# Side-chain changes in a nanobody against a PemK/MazF family toxin

An arginine projects from a loop of the target, a type II toxin-antitoxin system PemK/MazF family toxin, and the starting nanobody surrounds it with polar and aromatic side chains. Nearby lie hydrophobic strand residues, a helix bearing positive charges and a serine-rich stretch. All structures and outcomes here come from computation, with no affinity measured.

Target sequence: MAFDAVTTGSVIGYPYLWRREALAGETAGRKERPVAVAVRLVRPAGDQLILLAITTRQPSGGAGVEIPWPEKQRAGLDVDKRLWIIVSECNFDVVGLSFHLSPSAPLGRFSGSYMKVLREALAQAGGLSLSVSRLE

Starting nanobody: QVQLQESGGGLVQAGGSLRLSCAASGSTSSNNLMGWYRQAPGKQRELLASINYFGNTNYADSVKDRFTISRDNAKNTVYLQINSLKPEDTAVYYCNSFVILRNGDIEDYWGQGTQVTVSS

This is the structural model for those sequences.
């Protein structure tokens, strides 16, 4: 199965495309950044990914969740920085169709309990509503 | 908890059009991503298009110039307009709803499918 190491809860490097950049006509993402795999949905012709950006810039209220110290450690993230997962938007991609996924191993993985907290925040913020498709 | 009912399939001549409908009932949520898939004989079920509650869409490259997904939130219904039909579009077409619940749980619902048959 392609990209078997990338599961729900994985943190991977990814050329995340911000919604503001997509609306401005960009397609490539400006740089690789850590992203959370909020969901990997099993599908026969290629699993679907919902990807959330991780940032050092504190978002406005409700747009993100701060990553607790133990989860930063599990995820292979810099424990000395304050980091947030943005839940007010996402990228949508499909394993096997994407030109953006790297074969590199994930940086780490969030706990299952934290992933549920993250998905609660995503649901409350409506981040699925503001998805950016990475399909070409 | 959510039930999906597809309709609008049938037999159509090549070059024709159909409009498929998927009505959602039960405990529906605005935090969903609804989609259309198809499965031709001997092939895997494939994504065609998806749409979220607020109208943001994704399309598979193979169909983006012929297929259009839309939704009517008042009726809890998602549509797939399929134009310029070809015999290779013959398949069972499935509606799907992916939902992230308020407690963070994920639910994944499928309809029973509607047959589209395109005659040459």
């Amino acid at each position: 199965m392609a990209f078997d190491a990338v599961t729900t809860g994985s943190v991977i490097g990814y050329p995340y495309l911000w919604r503001r950049e997509a609306l401005a006509g960009e397609t490539a993402g400006r740089k690789e950044r850590p992203v959370a795999v909020a969901v990997r949905l099993v599908r026969p012709a290629g699993d679907q990914l919902i990807l959330l950006a991780i940032t050092t810039r504190q978002p406005s209220g409700g747009a993100g969740v701060e990553i607790p110290w133990p989860e930063k450690q599990r995820a292979g993230l810099d424990v000395d920085k304050r980091l947030w997962i943005i839940v007010s938007e996402c990228n949508f991609d499909v394993v096997g169709l994407s030109f953006h996924l790297s074969p590199s191993a994930p940086l780490g993985r969030f706990s299952g309990s934290y992933m549920k907290v993250l998905r609660e925040a995503l649901a409350q913020a409506g981040g699925l509503s503001l998805s950016v498709s990475r399909l070409e | 908890q959510v039930q999906l009912q597809e309709s609008g399939g049938g037999l159509v001549q090549a070059g024709g059009s159909l409009r498929l409908s998927c009505a959602a009932s039960g405990s529906t949520s605005s935090n969903n991503l609804m989609g259309w898939y198809r499965q031709a004989p001997g092939k895997q079920r494939e994504l065609l298009a998806s749409i979220n509650y607020f109208g943001n869409t994704n399309y598979a490259d193979s169909v983006k110039d012929r297929f259009t997904i839309s939704r009517d939130n008042a009726k809890n219904t998602v549509y797939l307009q399929i134009n310029s039909l070809k015999p290779e579009d013959t398949a069972v077409y499935y509606c799907n709803s992916f939902v992230i619940l308020r407690n963070g749980d994920i639910e994944d619902y499928w309809g029973q499918g509607t047959q589209v048959t395109v005659s040459s």

Numbering is sequential along each chain. Every change is made in the binder, and each design is compared with its parent, the best design up to that point.

## N31L, F54I and F98H

The design carrying N31L, F54I and F98H ranks far lower and has no reliable pose. In the parent, Asn31 (CDR1) meets target Ala123, Phe54 (CDR2) meets target Ser129, and Phe98 (CDR3) covers target Val39, Leu41 and Leu128. A polar histidine plausibly suits that hydrophobic patch poorly, though the three effects cannot be separated.

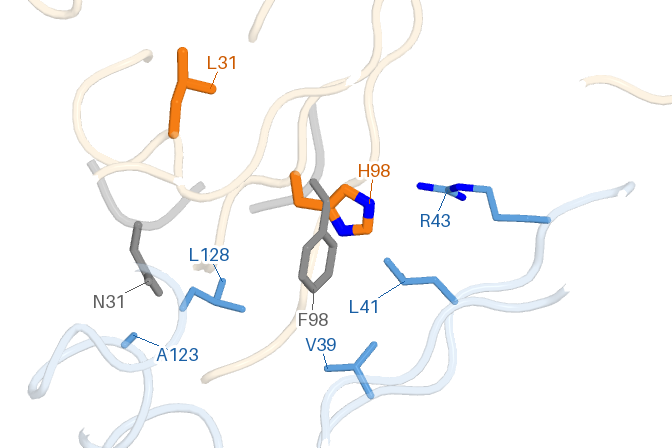
F98H and N31L, laid onto the parent's pose near target Val39, Leu41, Ala123 and Leu128, with old side chains gray, new ones orange and target residues blue. Each close-up shows one of several predicted models, with close polar atoms joined by dashes; the text follows the consensus of the predictions, so the two can differ.

## N56Q, Y59I and D108E

Together, N56Q, Y59I and D108E are predicted to impair binding. In CDR2, the longer Gln56 loses asparagine's hydrogen bond to the target Ser129 backbone, and position 59 gives up a faint contact with target Leu135. Glu108 (CDR3) preserves the salt bridge to target Arg43. Binder Asn52 also loses its bond to the target Leu128 backbone, so a disturbed CDR2 may be responsible.

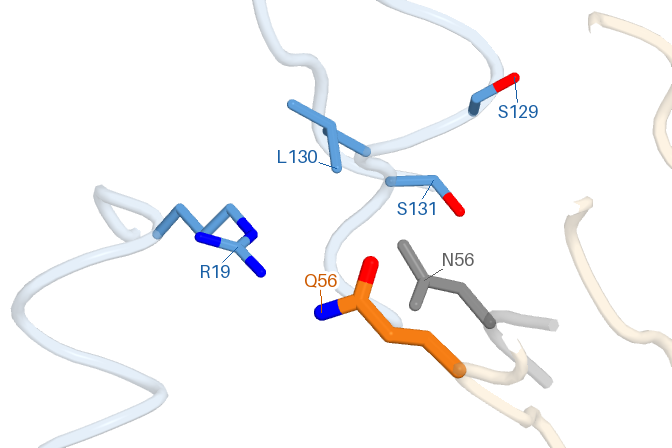
N56Q beside target Arg19, Ser129, Leu130 and Ser131.

## I100L and G104K

With I100L and G104K in CDR3, the design is strongly disfavored by the calculation and finds no dependable pose. The parent's Ile100 rests against target Arg119, Leu122 and Leu128, while the Gly104 backbone hydrogen-bonds to target Arg119. Lysine may restrict this turn and adds positive charge near a basic helix.

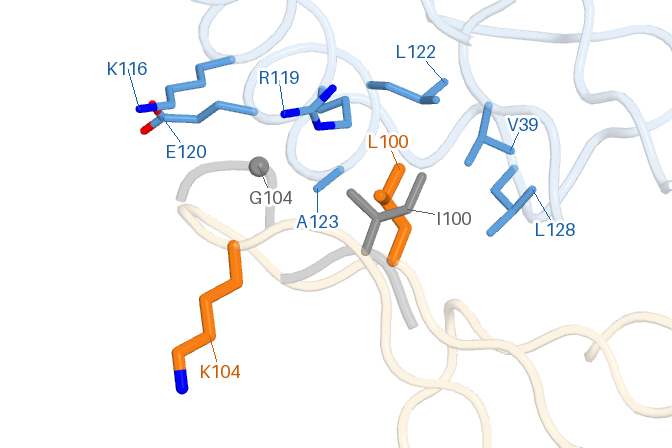
I100L and G104K near target Lys116, Arg119, Leu122 and Leu128.

## T28I and N56S

The pair T28I and N56S outperforms the parent in silico. Position 28 (CDR1) makes no lasting target contact as either residue. Ser56 gives up the bond to the target Ser129 backbone and only brushes target Ser129 and Ser131. The contacts do not explain the gain. Both changes are carried forward.

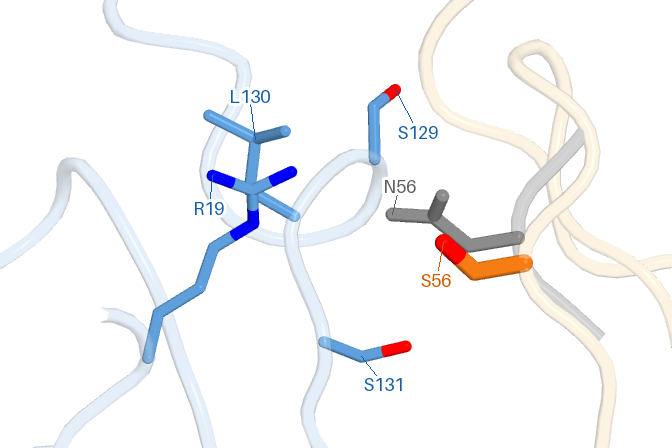
N56S beside target Ser129, Leu130 and Ser131.

## N96W, F98W and N103R

Combining N96W, F98W and N103R in CDR3 is predicted to make binding much worse. Trp96 trades a hydrogen bond to target Arg43 for contact with target Gln48. Trp98 keeps the hydrophobic patch, reaches target Ile50 and bonds to target Gln48, while position 103 remains marginal. Framework Gln44 loses its hold on target Pro44, suggesting that the larger rings displace the binder.

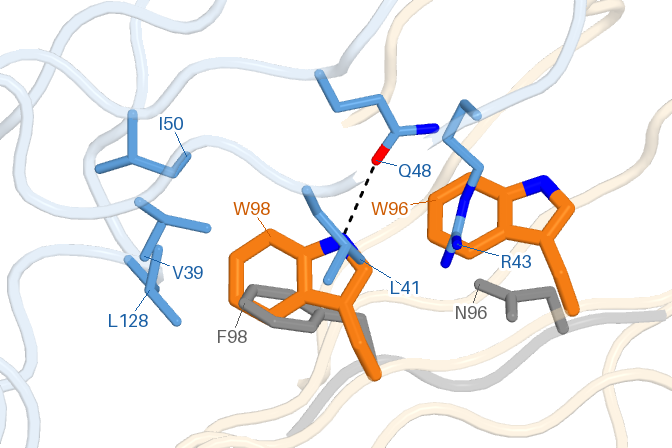
F98W and N96W among target Val39, Leu41, Arg43, Gln48, Ile50 and Leu128.

## N52S and I106P

The design with N52S and I106P ranks higher. Ser52 (CDR2) retains the bond to the target Ser129 backbone but drops those to target Leu128 and Ser131. Pro106 (CDR3) largely withdraws from target Val39 and Arg119. Meanwhile, binder Ser56 bonds to the target Ser131 backbone, and the binder Asn103 backbone to target Lys116. A smaller serine and a stiffening proline may help their loops settle. This design becomes the parent.

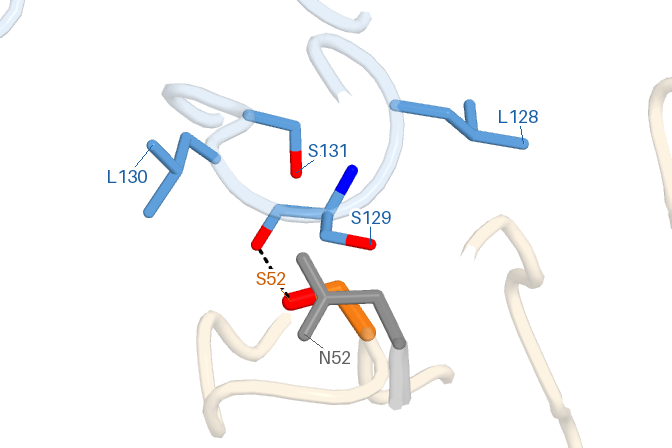
N52S beside target Leu128, Ser129, Leu130 and Ser131.

## F54V and G104P

F54V with G104P underperforms severely in silico, leaving the pose uncertain. The parent's Phe54 lies against target Ser129 and Leu130, and its Gly104 backbone bonds to target Arg119. Proline lacks an amide hydrogen and sharply limits backbone angles, so it may distort that turn, although valine could also contribute.

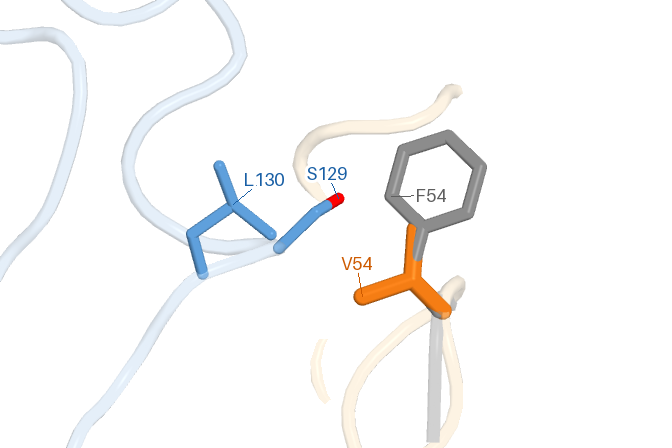
F54V near target Ser129 and Leu130.

## S52N, F54G and S56N

Three CDR2 changes, S52N, F54G and S56N, are disfavored by the calculation. Asn52 recovers its bonds to target Leu128 and Ser131, and Asn56 keeps the bond to the target Ser131 backbone. Gly54 removes the ring that lay against target Ser129 and Leu130. The added hydrogen bonds bring no net benefit, and the contacts do not single out a cause.

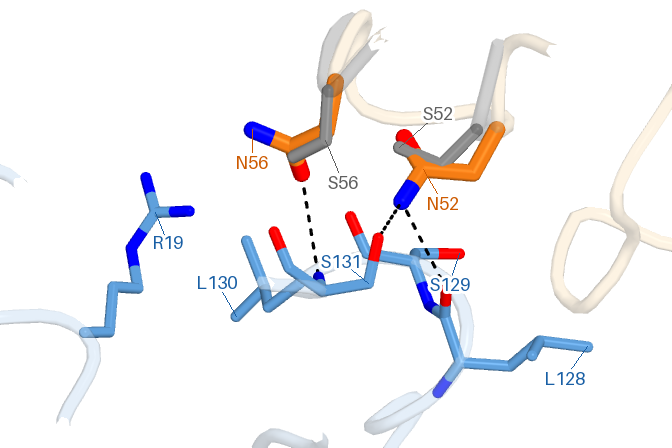
S52N and S56N along target Leu128, Ser129, Leu130 and Ser131.

## N31I and N103R

N31I and N103R together rank far below the parent, and no convincing pose emerges. Asn31 only skims the target between Leu122 and Ser129, while the Asn103 backbone bonds to target Lys116. Isoleucine removes a polar group near the target's backbone, and arginine could be repelled by the lysine.

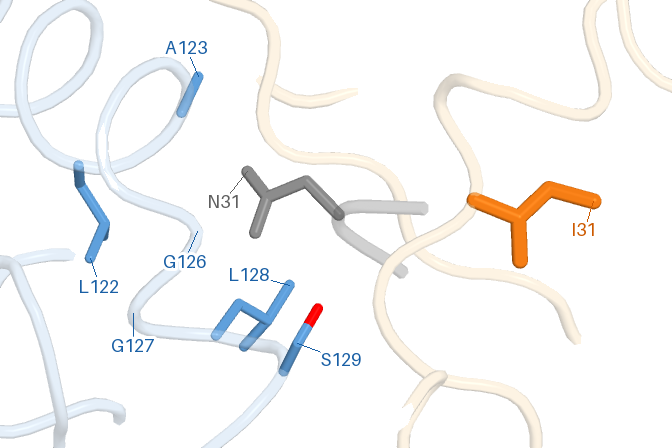
N31I, laid onto the parent's pose near target Ala123, Gly126 and Leu128.

## Y53L, N96W and D108R

A design bearing Y53L, N96W and D108R is predicted to bind far worse and cannot be placed reliably. Tyr53 (CDR2) only grazes target Ser129 in the parent, whereas Asn96 and Asp108 both engage target Arg43. Replacing a hydrogen-bond partner with a bulky ring, and an opposite charge with a like one, probably dismantles this polar cluster.

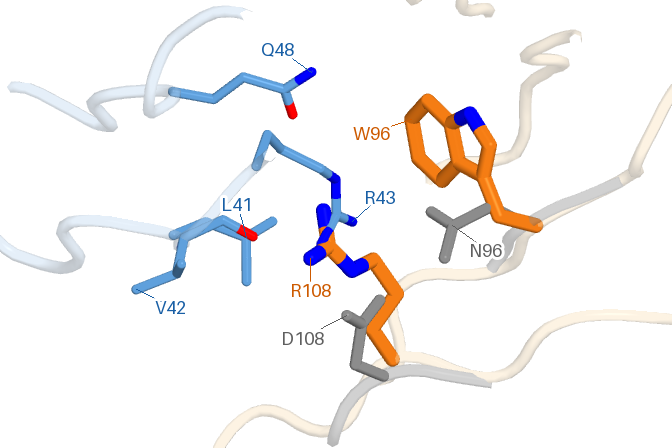
D108R and N96W, laid onto the parent's pose near target Leu41, Arg43 and Gln48.

## S52R and F98R

The calculation heavily disfavors the combination S52R and F98R, which yields no trustworthy pose. Ser52 sits close against target Ser129, where arginine may be too large. Arg98 would put a charge on target Val39, Leu41 and Leu128, a likely penalty because these side chains cannot replace the water it would shed.

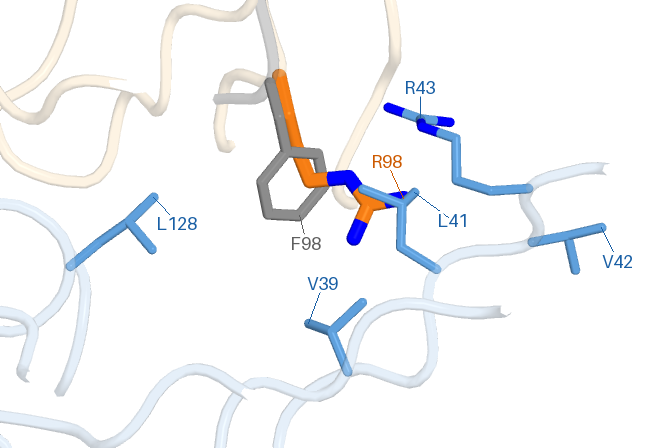
F98R, laid onto the parent's pose near target Val39, Leu41, Arg43 and Leu128.

## N31L and S52N

Introducing N31L and S52N lowers the ranking sharply. Leu31 makes firmer contact than asparagine with target Ala123 and Gly126. Asn52 adds bonds to target Ser131, but binder Ser56 loses its bond to that residue's backbone. The two CDR2 positions may compete for one partner, though this hardly explains so large a drop.

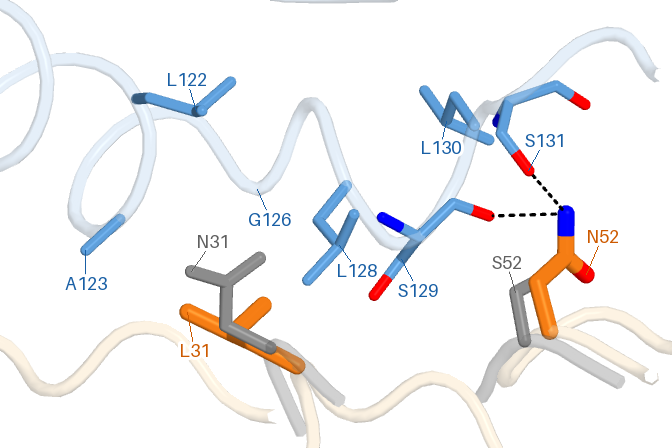
N31L and S52N near target Ala123, Gly126, Ser129 and Ser131.

## F98W and I100S

F98W paired with I100S is predicted to impair binding greatly, with no well-defined pose. The parent's Phe98 and Ile100 form a hydrophobic surface spanning the target from Val39 and Leu41 to Arg119 and Leu122. Tryptophan may overfill one side while the small, polar serine leaves the other uncovered.

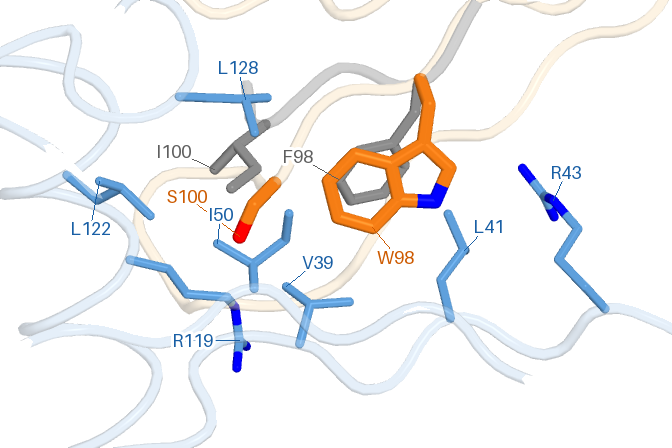
F98W and I100S, laid onto the parent's pose near target Val39, Leu41, Arg119 and Leu122.

## F54G, I100L and R102K

The set F54G, I100L and R102K is favored by the calculation. Leu100 keeps target Arg119 and Leu122 and adds target Ala123. Lys102 (CDR3) loses arginine's bond to target Gln124. Gly54 sheds the ring contacts, while binder Ser56 gains a bond to the target Ser129 backbone and binder Asn31 regains close contact with target Ala123. All three changes are kept. F54G and I100L each appeared in a lower-ranked design, where the accompanying changes may have been the problem.

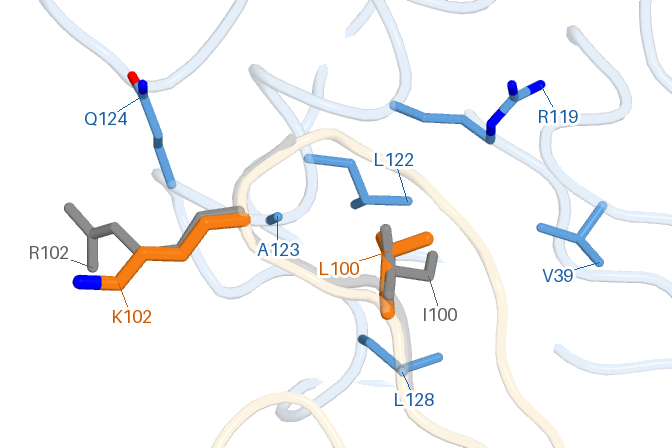
I100L and R102K near target Arg119, Leu122, Ala123 and Gln124.

## G104R, D105G and P106I

With G104R, D105G and P106I in CDR3, the design is predicted to bind worse. Arg104 loses the backbone bond to target Arg119, Gly105 removes the salt bridge to target Lys116, and binder Asn103 releases that lysine too. Ile106 restores contact with target Val39 and Arg119, and binder Lys102 reaches target Gln124, but these gains apparently do not compensate.

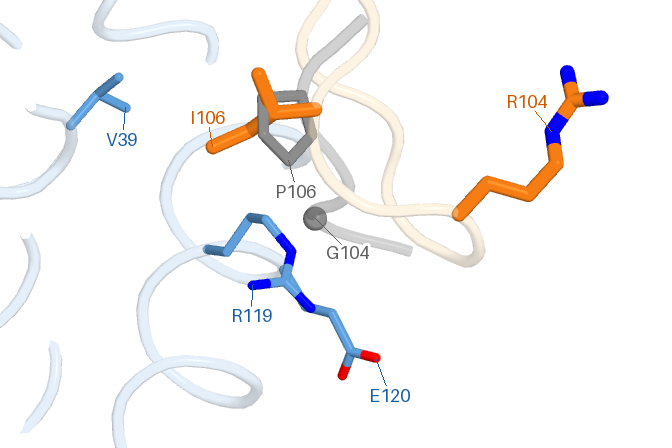
P106I and G104R near target Val39, Arg119 and Glu120.

## N31L and F98H

N31L and F98H underperform by a wide margin in silico, and the pose is unresolved. Leucine cannot supply the hydrogen bond that Asn31 now makes to the target Ala123 backbone, and histidine offers less hydrophobic cover for target Val39, Leu41 and Leu128. The pair is thus disfavored even without the F54I that accompanied it earlier.

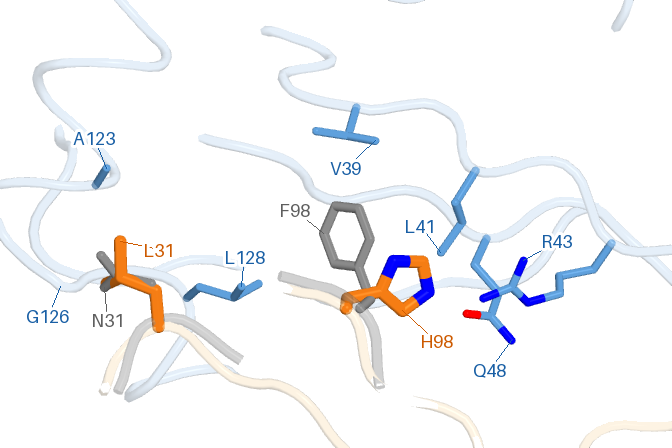
F98H and N31L, laid onto the parent's pose near target Val39, Leu41, Ala123 and Leu128.

## The final design

The best design carries T28I, N52S, F54G, N56S, I100L, R102K and I106P. It ranks far above the starting nanobody, and its interface is modelled with confidence.

Final sequence: QVQLQESGGGLVQAGGSLRLSCAASGSISSNNLMGWYRQAPGKQRELLASISYGGSTNYADSVKDRFTISRDNAKNTVYLQINSLKPEDTAVYYCNSFVLLKNGDPEDYWGQGTQVTVSS

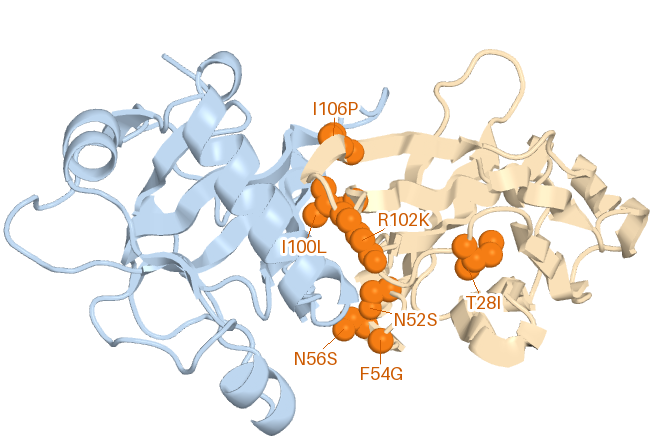
The final complex, with the target pale blue, the binder pale orange and side chains that differ from the start as orange spheres.

## What the target wants from a binder

The predictions favor a hydrophobic center with polar edges, although every change was tested alongside others, so individual preferences are inferences. The center is binder Phe98 over target Val39, Leu41 and Leu128, with leucine or isoleucine at binder position 100 against the helix. Binder Leu33, Leu47 and Asn58, never varied, cover target Phe92.

Around target Arg43, the favored designs keep Asn96 and a negative charge at position 108, supported by framework Tyr37 and Trp110. At target Lys116 and Arg119, they keep Asn103, Gly104 and Asp105, with Pro106 alongside. Along target Ser129 and Ser131, the predictions favor small serines at binder positions 52 and 56, and position 54 needs no ring. Binder Asn31 supplies a polar partner for the target Ala123 backbone.

The calculations argue against histidine, arginine or tryptophan at binder position 98, tryptophan at 96, leucine or isoleucine at 31, replacement of Gly104, and added positive charge facing target Arg43, Lys116 or Arg119. Extra contacts from larger side chains repeatedly fail to improve predicted binding when existing polar links are lost.